# Side-chain replacements in a minibinder against a possible molybdopterin converting factor

The covered surface of the target, subunit 1 of a possible bacterial molybdopterin converting factor, consisted mostly of loops and strands. It offered a hydrophobic patch, a loop with neighbouring acidic and leucine residues, and a proline-containing stretch near the C-terminus.

Target sequence: MIKVEFLGPIGLPPQDFDVKDFHSLKKELQKIPELEPWLATCAVACNDELLTSLDVEFCDGDRIVLLPPVCGG

Starting binder, 89 residues: MLEEIREALRRLGVSESEVERVISIMERALREAEGSERLRRKVEPALRYFLSHLRLYGRQGNRRVIRMLVDAILKNGPNFDRAFLIFQQ

A model of the two together, with the target as the first chain:
């Protein structure tokens, strides 16, 4: 179980997901329509470290942060 | 753009040594991109992304996010665009 925080203009409260890797998380995030405008442009952090690869696995209690662009671009 | 980033980092209290390291890495990324349109299309948006987030989260006083942004530059060197444009890989 991991916790995802949505920063900036996304406006969603933190949510928990039962996923083991980023690819599975991305599939779950794509089901949330409020995220659709942001997913192509977010940076992603895991436990305070911005990721440089989508090929990552999670541990229980990991914290993910989505950081969307701030200028609407 | 690099002068705007330098000023923003200084206003947020990032040490002068880290500011210069960040700027040096960004200068190197821009120099390497002079020979590659592919790299230019990644480095320039990544710099804009970095600056805009620095300004937003700096205004919010979110030092955790500011540190994450700076550390992404320092850890990844001239390839830092991968951290900011991860879905565009």

All structures and effects on binding were computed, not measured.

In the starting model, binder helix 3 lay along target L67 to V70, helices 4 and 5 met target D48 to T52, and F87 in the binder's tail rested on the patch around target F22. Each variant was made from the best design so far, the template, and carried forward only where stated. Below, residues belong to the binder unless marked as the target's.

## K75H

With K75H, the predicted interface was about as good as the template's. In helix 4, the lysine had formed a salt bridge with target E49, which the shorter histidine only grazed. A new contact between V65 and target L67 may have compensated.

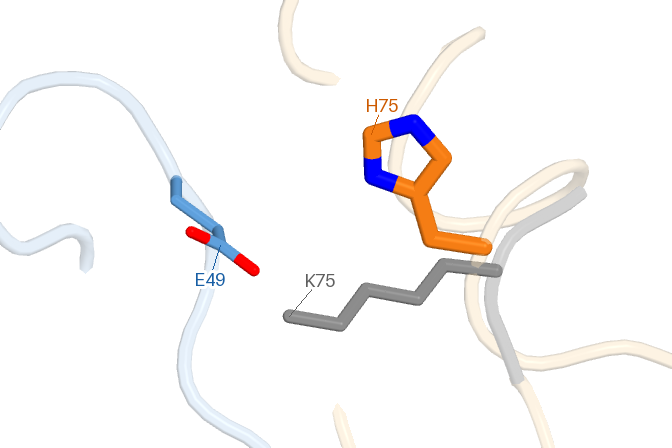
K75H beside target E49, with the old side chain gray, the new one orange and the target blue. These views use one predicted model apiece and draw its polar contacts as dashes; only those that persist from model to model count as bonds in the text.

## L69I/A72V/Q89M

When L69I/A72V/Q89M was introduced, predicted binding weakened. In helix 4, A72 had rested against target L50 and L69 had brushed it, while Q89 in the tail grazed target T52. The variant could not be placed reliably. Valine may have crowded target L50, but no replacement was tested alone.

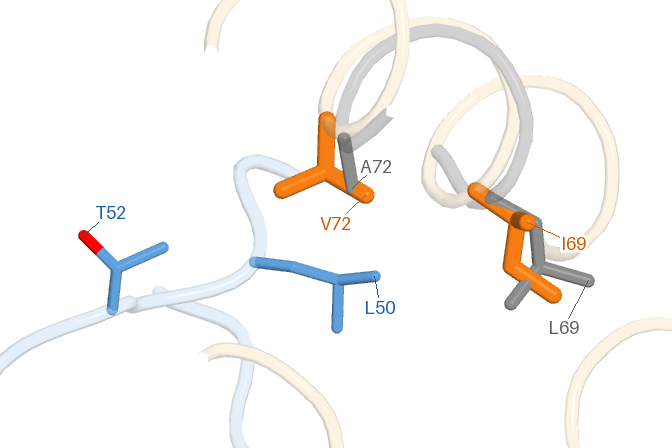
A72V and L69I with target L50 and T52.

## Y57V

Y57V left modelled binding about where it was. The tyrosine in helix 3 had leaned on target L7, whereas valine found no lasting partner. Other contacts shifted, perhaps cancelling out: S52 gained a hydrogen bond to the backbone of target V70, for example, while R64 lost its salt bridge to target E5.

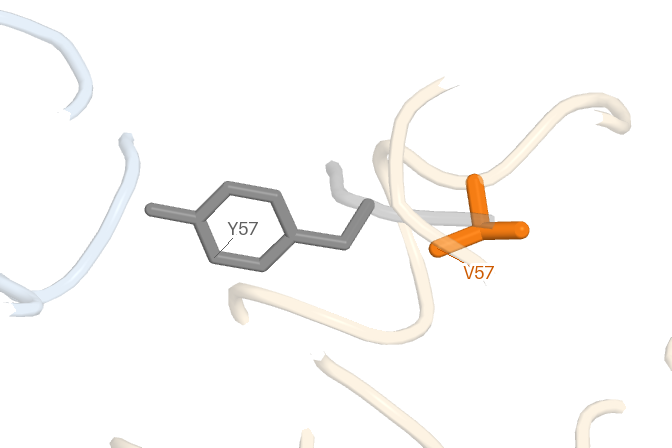
Y57V, with the old binder laid onto the new pose.

## R82K

Carrying R82K, the binder was essentially unchanged in predicted binding. Both long, positively charged side chains packed against target T52 from helix 5.

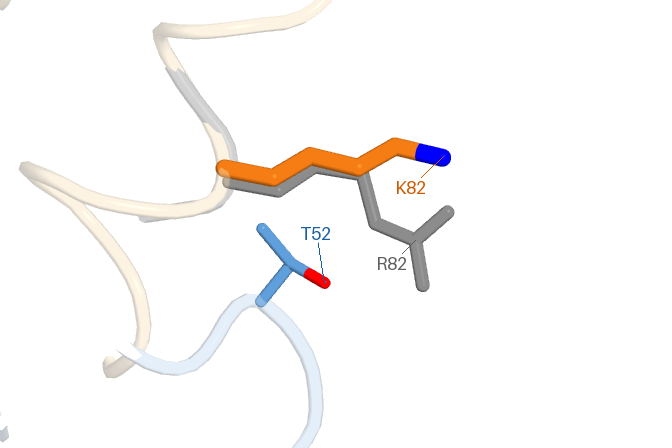
R82K beside target T52.

## A83R

The computed interface for A83R was worse than the template's. The helix 5 alanine had sat just within reach of target A43 and L50 to T52. Arginine gave no dependable pose, possibly for lack of room.

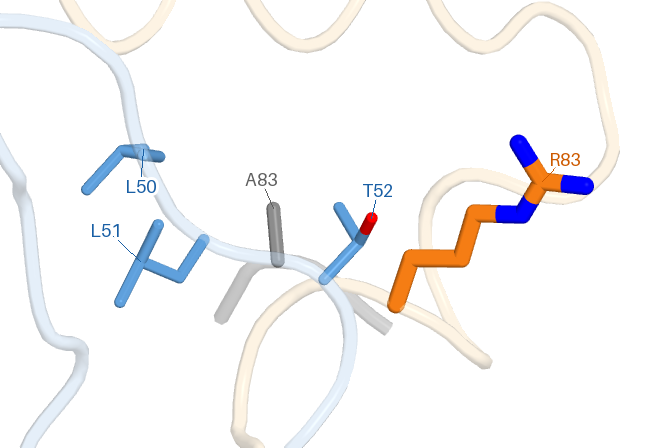
A83R with target L50, L51 and T52.

## Y57M

When Y57M was introduced, predicted binding hardly moved. Like valine, methionine gave up the contact with target L7. Added packing by A83 and I86 may have offset this and other losses.

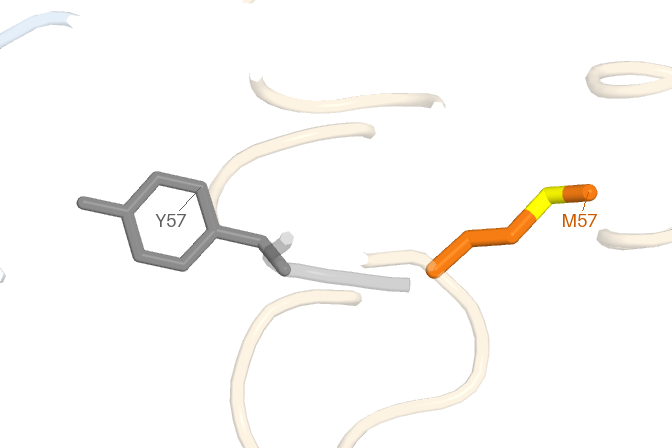
Y57M, with the old binder superposed on the new pose.

## H53Q

H53Q strengthened predicted binding, and this variant became the template. Glutamine kept the hydrogen bond from helix 3 to the backbone of target P68 but shed histidine's packing on target P69 and V70. V65 gained contact with target L67, while Y49 lost its hydrogen bond to target A43. The flexible amide may have suited the backbone better, though the contacts alone did not explain the gain.

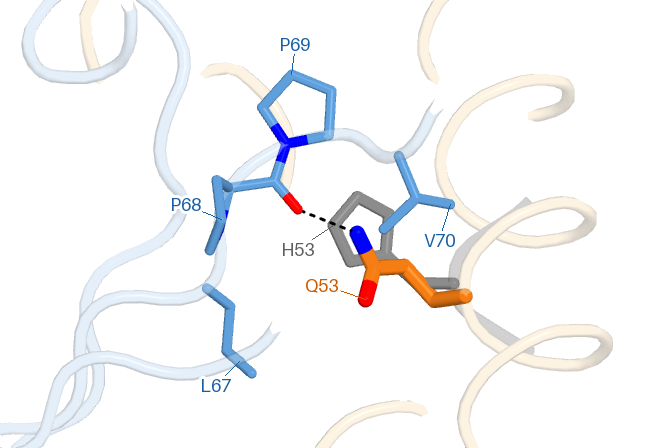
H53Q with target L67, P68, P69 and V70.

## L69Y/F87Q/Q89S

Carrying L69Y/F87Q/Q89S, the binder was impaired in modelled binding. F87 had nestled among target F22, L39, A40, C42, V44 and L54, whereas glutamine merely skimmed target A40 and L54. Y69 packed on target L50 and S89 grazed target K26, but Y49 and Q53 lost their hydrogen bonds to the target backbone. Removing the ring from a hydrophobic patch was a plausible cause, though not isolated.

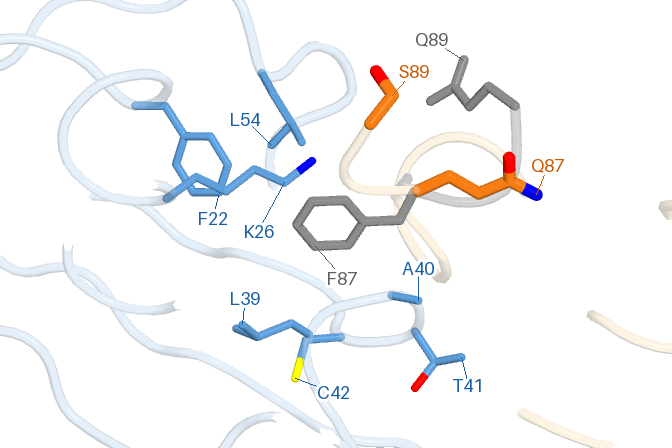
F87Q and Q89S with target residues including F22, K26, A40 and L54.

## Q88S

The predicted interface for Q88S roughly matched the template's. This tail glutamine had only brushed target A40, so probably little was lost when serine made no stable contact.

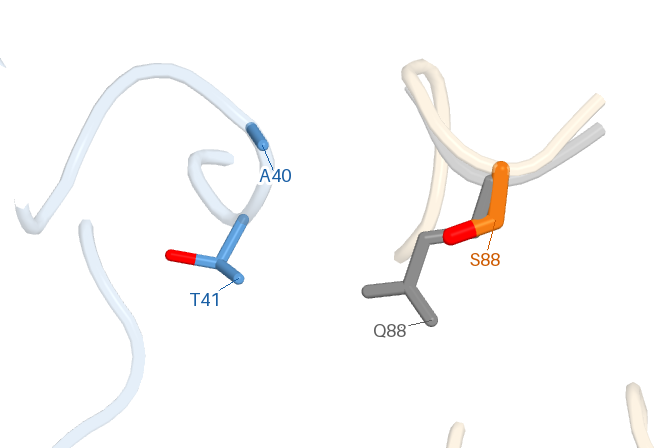
Q88S with target A40 and T41.

## I86Y

When I86Y was introduced, computed binding weakened. The tail isoleucine had packed along target L51 to L54. Tyrosine lost target L51 but hydrogen-bonded to the backbone of target T52, S53 and L54, and Y57 and Q88 gained contacts too. The aliphatic fit may have been worth more than these additions.

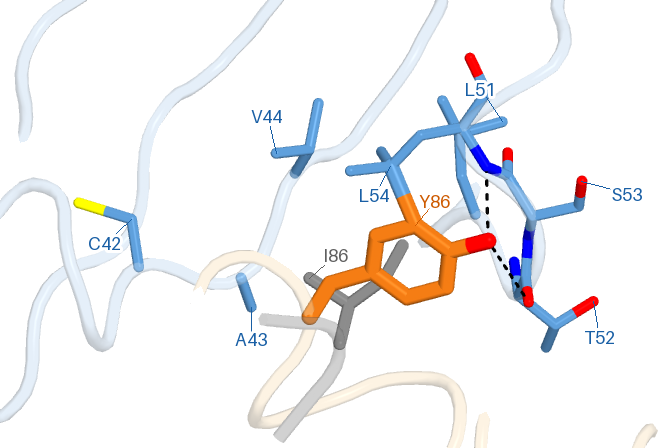
I86Y with target C42 to V44 and L51 to L54.

## A83E

A83E weakened predicted binding severely. In this template, alanine packed against target L50, and with glutamate no reliable pose emerged. Since both charges had now fared poorly, the site probably needed something small and nonpolar.

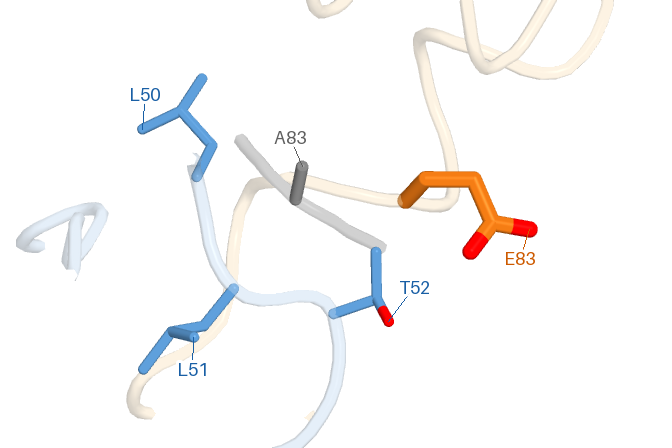
A83E with target L50, L51 and T52.

## R82N

Carrying R82N, the binder was expected to bind less well than the template. Asparagine still touched target T52, so the contacts offered no explanation. Lysine's earlier tolerance suggested that length or positive charge mattered.

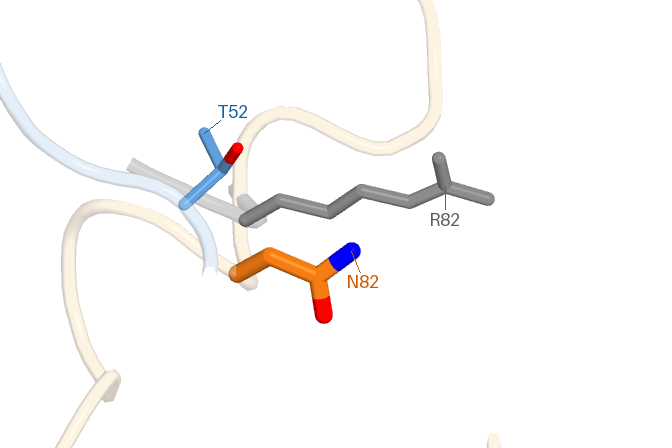
R82N beside target T52.

## L12A/P45E/K75R

The modelled interface for L12A/P45E/K75R was better than the template's, and all three replacements were carried forward. Positions 12 in helix 1 and 45 in helix 3 had no persistent target contact before or after. Arginine kept the salt bridge with target E49 and added packing against it, while Q53 gained contact with target L67. The broad guanidinium group may have helped, but its share could not be separated.

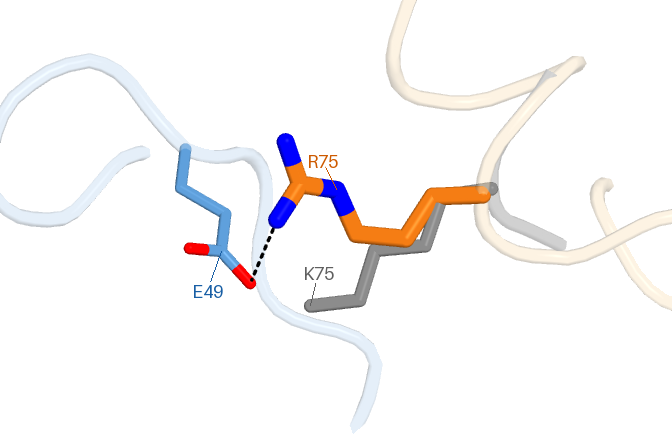
K75R beside target E49.

## Y57T

When Y57T was introduced, predicted binding fell. By now the tyrosine hydrogen-bonded to the backbone of target G8 and lay against target L67. Threonine did neither, and Q53 and V65 also lost their packing on target L67. Tyrosine's changed role may explain why the starting design had tolerated valine and methionine here.

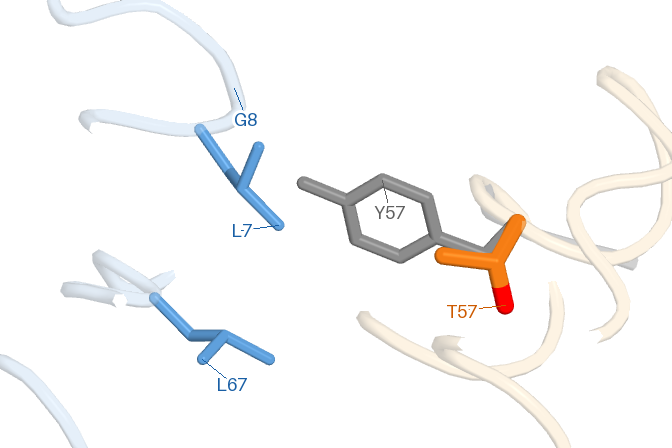
Y57T with target L7, G8 and L67.

## L69A/A72K/R75I

L69A/A72K/R75I sharply weakened modelled binding. L69 had grazed target L50 and L67, A72 had packed on target L50, and R75 had paired with target E49. The variant had no trustworthy pose. Crowding by lysine and loss of the salt bridge were both plausible causes, neither tested alone on this template.

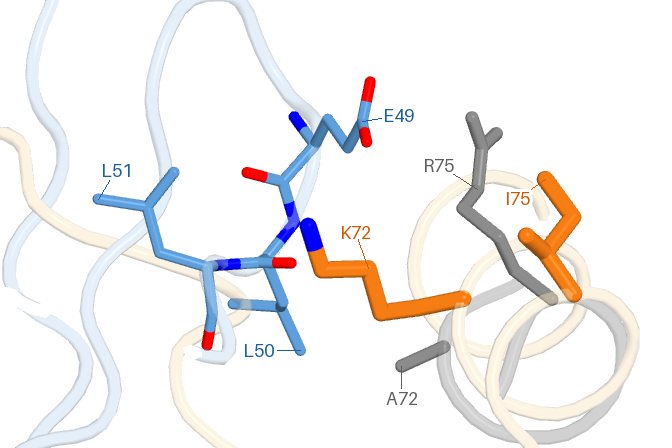
A72K and R75I with target E49, L50 and L51, the variant laid onto the earlier design's pose.

## R82K on the later template

Carrying R82K, the binder was again about level with its template in predicted binding. Lysine preserved both arginine's charge and its packing against target T52.

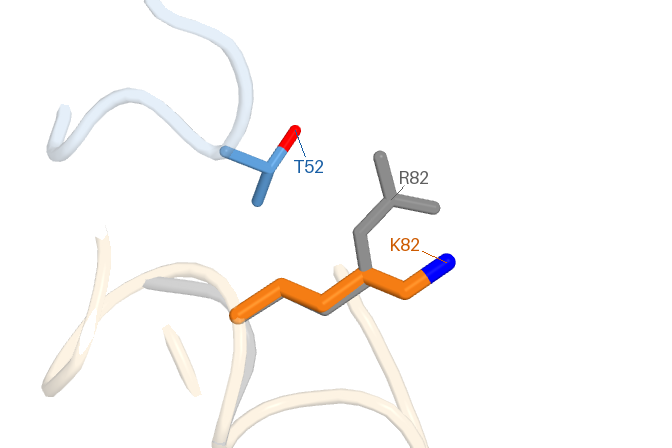
R82K with target T52.

## D81H

The predicted interface for D81H was better than the template's, and the replacement was kept. Neither side chain at this helix 5 position held a target contact, but Q89 gained a hydrogen bond to the backbone of target T52. The effect was presumably indirect, perhaps through the tail's position or the removal of a negative charge.

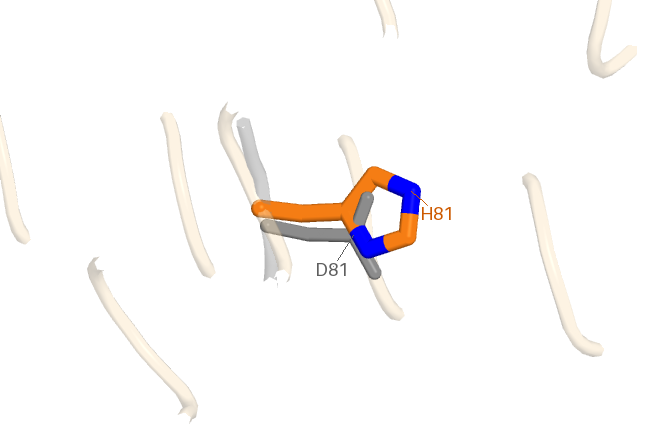
Close-up of D81H.

## The resulting design

The best design carried L12A/P45E/H53Q/K75R/D81H. Its interface was confidently modelled, and its predicted binding was far better than the starting design's.

Final sequence: MLEEIREALRRAGVSESEVERVISIMERALREAEGSERLRRKVEEALRYFLSQLRLYGRQGNRRVIRMLVDAILRNGPNFHRAFLIFQQ

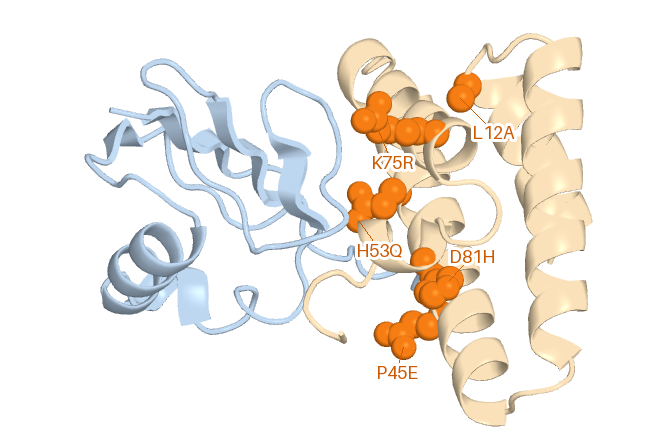
The final complex, with the target pale blue, the binder pale orange and side chains that differ from the start as orange spheres.

## What this target wants from a binder

The predictions favored hydrophobic packing by the tail, with aromatic F87 on the patch around target F22 and aliphatic I86 along target L51 to L54. Around target L50, they favored small alanines at 72 and 83, alongside F84.

Basic residues met the target's acids, R75 pairing with target E49 and R64 with target E5 and D48. Position 82 did best with arginine or lysine against target T52. From helix 3, Y49, Q53 and Y57 hydrogen-bonded to the backbone of target L67, P68 and G8, respectively. Y49, R64 and F84 were never replaced, so their importance rested on modelled contacts alone. Off the contact surface, histidine was preferred to aspartate at 81.

The predictions argued against large charged residues at 83, tyrosine at 86, asparagine at 82 and threonine at 57. Less certainly, because these came in combinations, they also disfavored extra bulk at 72 and a polar residue at 87.